Researcher: The target is ParE, a plasmid stabilization system protein from Spirosoma: MDYTIAWSDEAKENYRLIALYLLDAFGFSVADKFTDTINSKLRILETMPFIGRRLDNLTAVRKLPLQPYNIIYYAVIERQVIVLNILDSRKIVVS

The starting nanobody, numbered sequentially along its chain, is: EVQLVESGGGLVQPGGSLRLSCAASGRTFSTYTMGWYRQAPGKGRELVAGINIQFDYTGYADSVKGRFTISRDNAKNTLYLQMNSLRPEDTAVYYCAFKKNPSDPGLGGVIDYWGQGTLVTVSS

Modeller: Every structure and effect here is a computed prediction, not a measurement.

Researcher: The first trial makes T33S in CDR1 and N101R and P105R in CDR3. What is the expected effect?

Modeller: It is expected to enhance binding, and becomes the reference. S33 keeps the hydrogen bond to target D32 but stops packing on F28. Positions 101 and 105 had no steady contacts; now R101 lies against target N39, and R105 against D2 and E46. Arginine's reach and charge may suit that acidic patch, though no change is isolated.

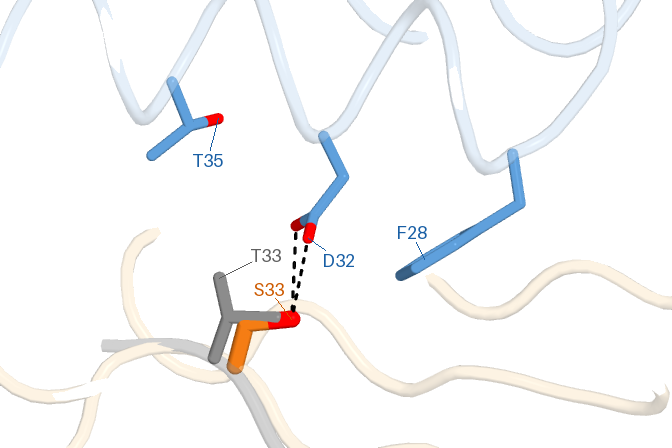
T33S beside target F28, D32 and T35, with the old side chain gray, the new one orange and target residues blue. Each close-up shows one of several predicted models, with close polar atoms joined by dashes; the text goes by what most predictions agree on, which may be fewer bonds.

Researcher: Are G59S in CDR2 and P102L in CDR3 an improvement or a regression?

Modeller: A large predicted regression, with no reliable pose. G59 grazed target L23 and F28, and P102's backbone bonded to target R43. Either change could be responsible.

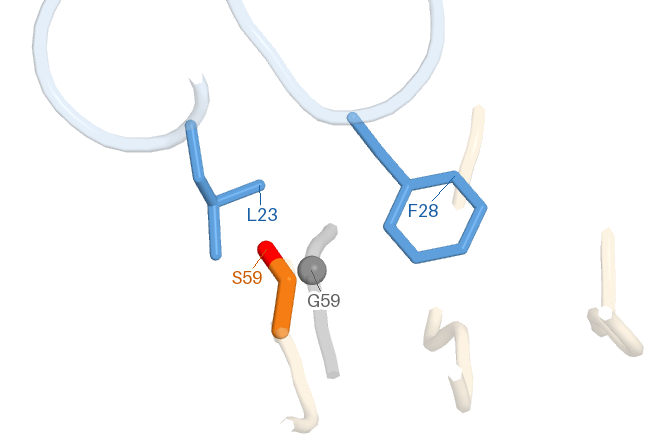
G59S near target L23 and F28.

Researcher: How does N52A, in CDR2, stack up against the reference?

Modeller: Far behind in predicted binding, with no trustworthy pose. N52 packed on target F28 and hydrogen-bonded to T35. Alanine is shorter and lacks the amide, so that anchor probably matters.

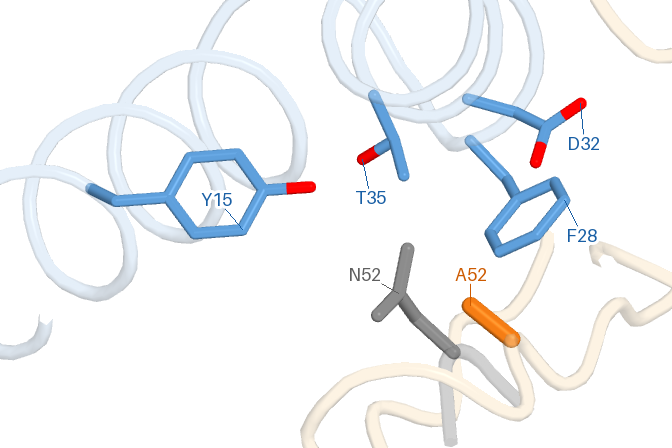
N52A among target Y15, F28, D32 and T35.

Researcher: What would you anticipate from G59R?

Modeller: A steep decline in predicted binding, and no dependable placement. A long, charged side chain may not fit where glycine brushed the target's hydrophobic L23 and F28.

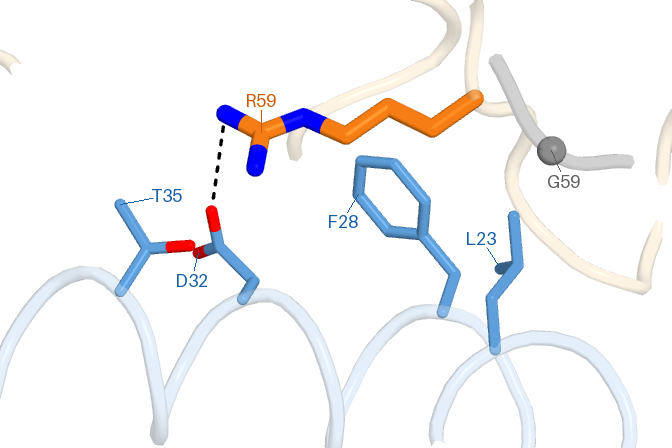
G59R with target L23, F28, D32 and T35.

Researcher: Which way does binding move with Y57F in CDR2 and L107S in CDR3?

Modeller: Upward in the prediction, giving a new reference. Y57 packed on target A19, L20, F28 and A31, and bonded to A31's backbone. F57 gives up that bond and L20 but adds D32, and its plain ring plausibly suits this mostly nonpolar patch. Position 107 only skims target R43 either way.

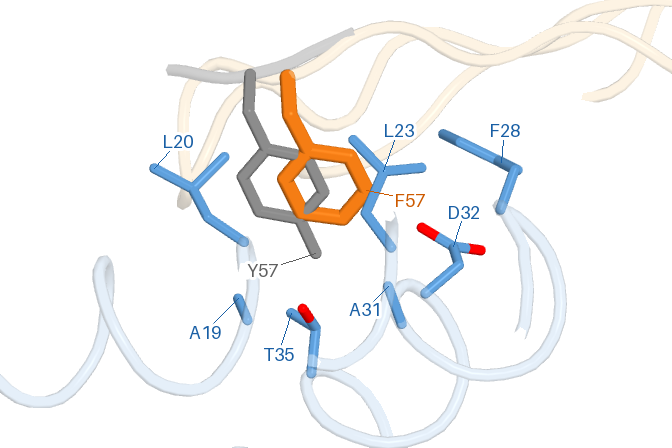
Y57F among target A19, L20, L23, F28, A31, D32 and T35.

Researcher: Would you tag the reversal, F57Y, as better, worse or a tie?

Modeller: Worse, as modelled, which supports phenylalanine in its own right. The hydroxyl-bearing ring bonds to target T35, and binder R101 gains a salt bridge to E46. But binder N52 loses its bond to D32, while Q54 and F55 stop packing on T35. The hydroxyl seems to unsettle its neighbours.

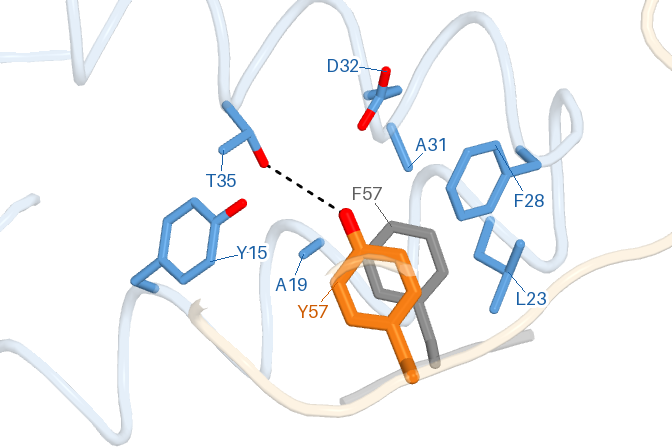
F57Y among target Y15, A19, L23, F28, A31, D32 and T35.

Researcher: What should S33G with G59I do?

Modeller: They are expected to diminish binding sharply, leaving no credible pose. Glycine removes the hydroxyl at the position bonded to target D32, and isoleucine adds bulk beside target F28. Their effects cannot be separated.

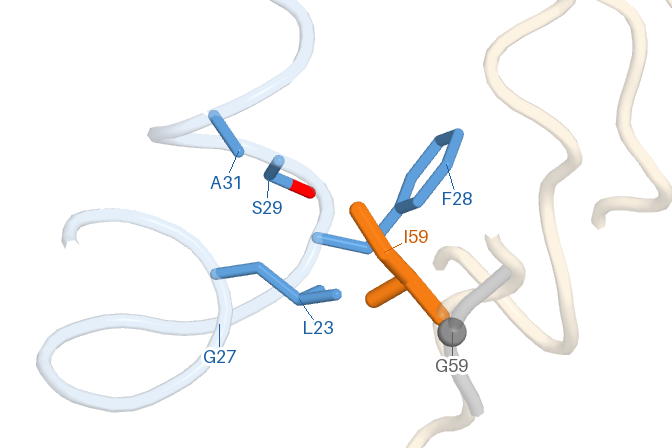
G59I laid onto the earlier design's pose, near target L23, F28 and A31.

Researcher: Do G50P, F55L and D56E, all in CDR2, improve on the reference or regress?

Modeller: They regress heavily in the prediction, and the pose is uncertain. G50 grazed target F28, F55 packed on Y15 and T35, and the backbones of F55 and D56 bonded to R16. Proline might distort the strand entering this loop, but any of the three could contribute.

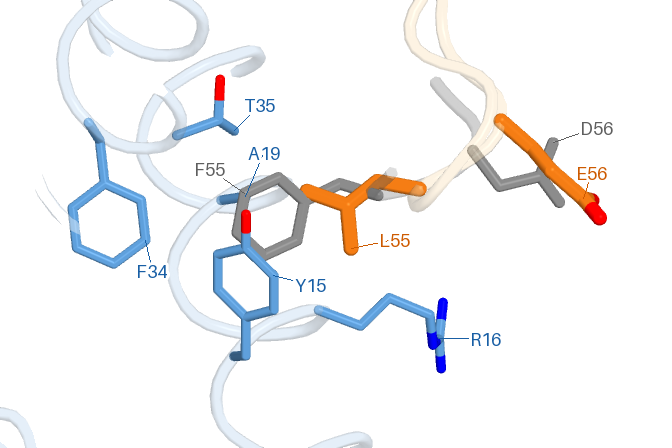
F55L and D56E near target Y15, R16, A19 and T35.

Researcher: Where does a trial of G50D, D56Y and CDR3's G106T stand?

Modeller: Far behind in modelled binding, without a convincing pose. G106's backbone bonded to target R43 and E46, and D56's to R16. Threonine may restrict CDR3's shape, while aspartate puts a charge near target F28.

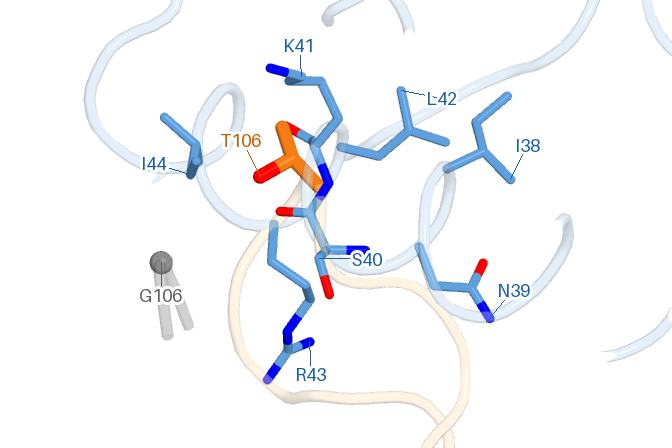
G106T laid onto the earlier design's pose, near target N39, S40, L42 and R43.

Researcher: What outcome do you anticipate for S33F, P102G and G106D?

Modeller: A predicted decline, with a shifted pose. F33 packs on target F28 and D32 but forfeits the hydrogen bond, and binder N52 also loses its bond to D32. G102 keeps the backbone bond to target R43, whereas D106 has no steady contact. Extra packing apparently fails to replace the lost bonds.

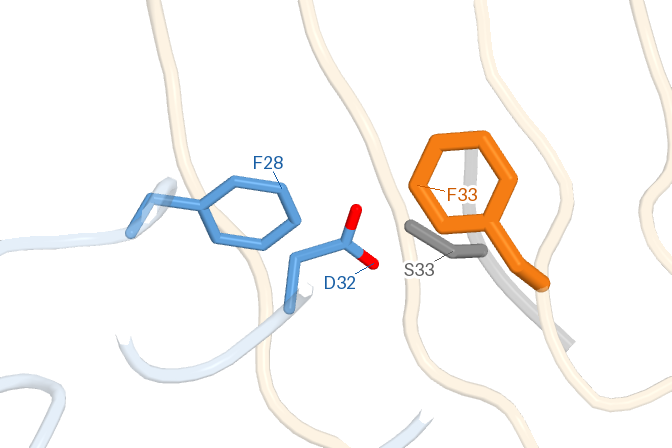
S33F beside target F28 and D32.

Researcher: Suppose the reference acquires D56G, P102S and, in CDR3, G109E. Which direction then?

Modeller: Predicted binding moves downward. S102 still bonds to target R43, but position 56 loses its backbone bond to R16, and 109 its bond to S40. Those losses may explain it; even backbone contacts can depend on how side chains shape a loop.

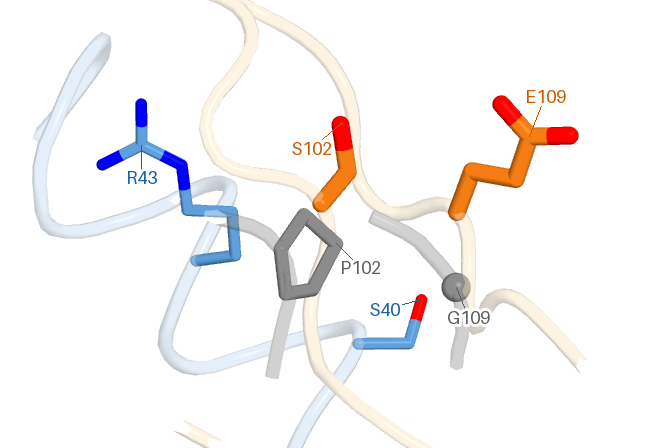
P102S and G109E near target S40 and R43.

Researcher: Better, worse or a tie for F55S with CDR3's K99Y and G106Q?

Modeller: Much worse by prediction, with no settled pose. K99 formed salt bridges with target D32 and D36, which tyrosine cannot do. F55's ring against target Y15 and G106's flexibility go too, so the blame is unresolved.

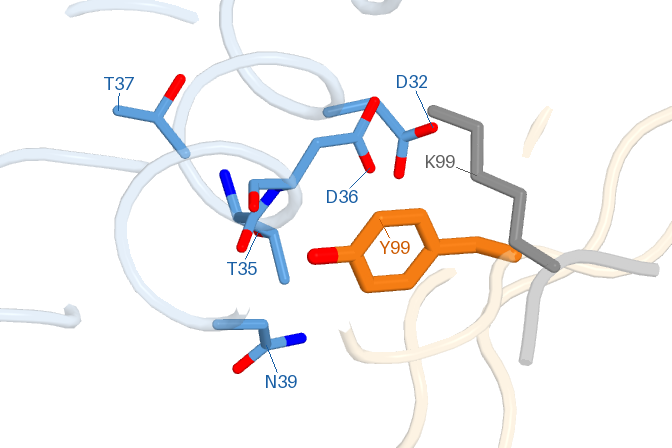
K99Y laid onto the earlier design's pose, near target D32, T35, D36 and N39.

Researcher: What is the expected effect of F55L alone?

Modeller: Binding is expected to strengthen, and this becomes the reference. Leucine keeps the packing on target Y15 and the backbone bond to R16, and trades packing on T35 for R16. Binder Q54 now packs on and bonds to Y15, perhaps because leucine leaves more room. The earlier three-change loss therefore probably involves G50P or D56E.

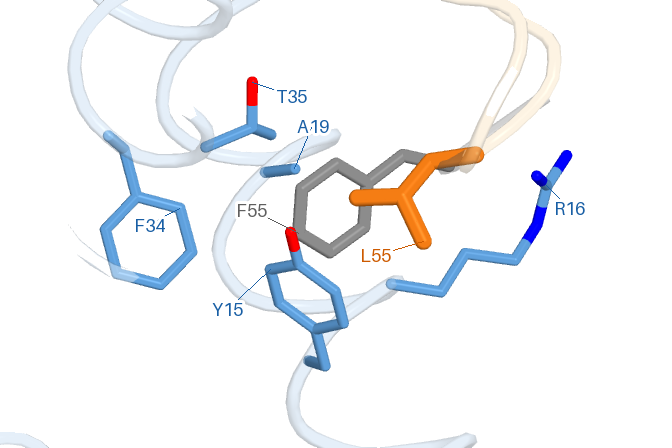
F55L near target Y15, R16, A19 and T35.

Researcher: Is G59Y with R105F an improvement or a regression?

Modeller: A large regression in predicted binding. Y59 packs on target F28, and F105 leaves the fringe of D2 and R43 for I44 and M48. Meanwhile binder S33 loses its bond to D32, and N52 its bonds to D32 and T35. The new hydrophobic contacts seem to cost the polar centre.

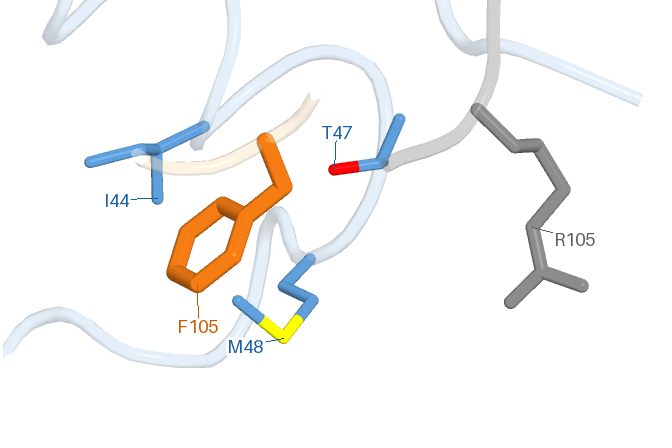
R105F near target I44, T47 and M48, with the old binder laid onto the new pose.

Researcher: How does G59S compare on its own?

Modeller: It is predicted to fall far behind. Serine packs on target F28, and binder G108 gains a backbone bond to S40, so the contacts don't explain the drop. Since even serine fares badly, this spot may need glycine's small size or backbone freedom.

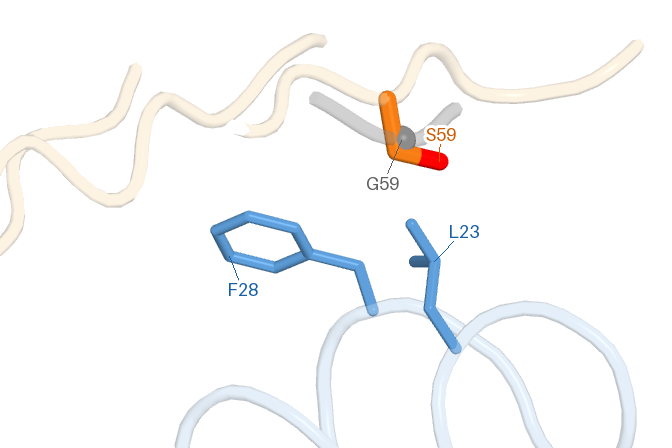
G59S beside target L23 and F28.

Researcher: What do you anticipate from N52S, L55F and CDR3's S103G?

Modeller: A severe predicted decline, with no reliable pose. N52 bonded to both target D32 and T35, which serine may be too short to bridge. L55F undoes a favourable change against target Y15 and R16, while S103 only brushed R43.

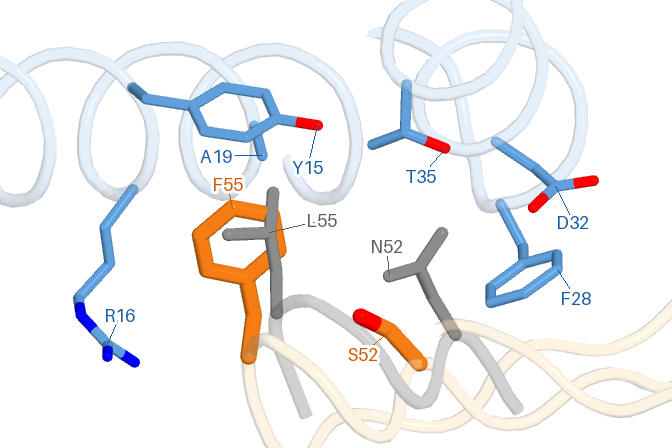
L55F and N52S near target Y15, R16, F28, D32 and T35.

Researcher: Where does binding go with F29D in CDR1 and V110I in CDR3?

Modeller: Upward, as computed, and both changes carry forward. Position 29 has no steady target contact before or after. V110 packed on target D36; the longer I110 rests on N39 and S40. Binder R101 gains a bond to N39, P102 packs on R43, and G106's backbone bonds to T47. CDR3 seems better seated, although F29D could help indirectly.

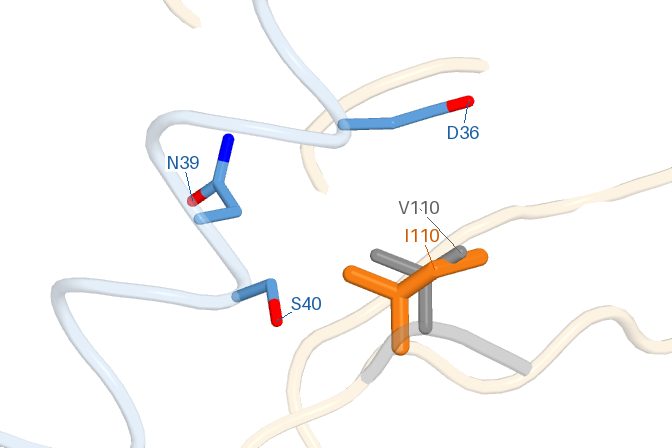
V110I near target D36, N39 and S40.

Researcher: How would you tag Y32W in CDR1 with S103M?

Modeller: Worse in predicted binding. W32 still packs on target T35, D36 and N39, but its hydrogen bond moves from D36 to T35. M103 only grazes target S40. Binder R101 stops packing on L42 and sits close to the like-charged R43, and P102 loses its packing there. Repulsion may contribute.

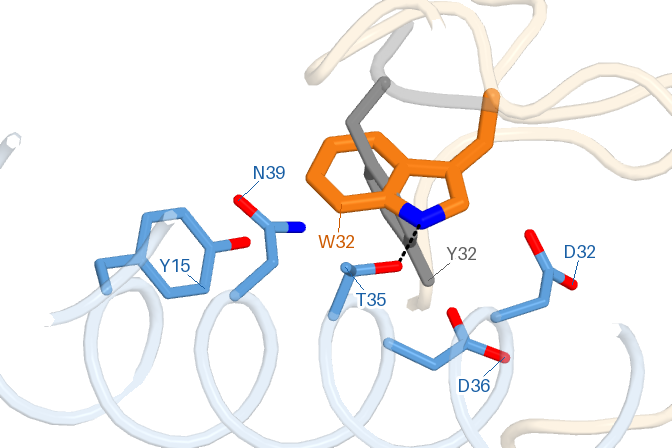
Y32W among target Y15, D32, T35, D36 and N39.

Researcher: Which design is best overall?

Modeller: The one combining F29D, T33S, F55L, Y57F, N101R, P105R, L107S and V110I, predicted to bind far better than the start: EVQLVESGGGLVQPGGSLRLSCAASGRTDSTYSMGWYRQAPGKGRELVAGINIQLDFTGYADSVKGRFTISRDNAKNTLYLQMNSLRPEDTAVYYCAFKKRPSDRGSGGIIDYWGQGTLVTVSS

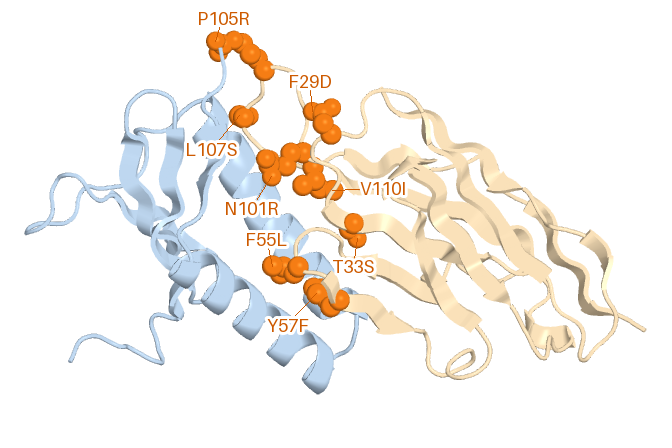
The final complex, target pale blue and binder pale orange, with changed side chains as orange spheres.

Researcher: What does this target want from a binder?

Modeller: The predictions favor polar partners for target D32, T35 and D36: the binder's Y32, S33, N52 and positively charged K99. Beside them, they favor phenylalanine at binder 57 against target L23, F28 and A31, with framework L47 also on F28. Leucine at 55 suits target Y15 and R16, with Q54 bonding to Y15 and N39.

In CDR3, the favored design has R101 reaching target N39 and E46, I110 on N39 and S40, and backbone bonds from P102, G106 and G109 to R43, T47 and S40.

The clearest things to avoid are a side chain at binder 59, shortening N52 and restoring the hydroxyl at 57. Replacing K99 or the glycines at 50, 106 and 109 also looks unfavorable, though only in combined trials.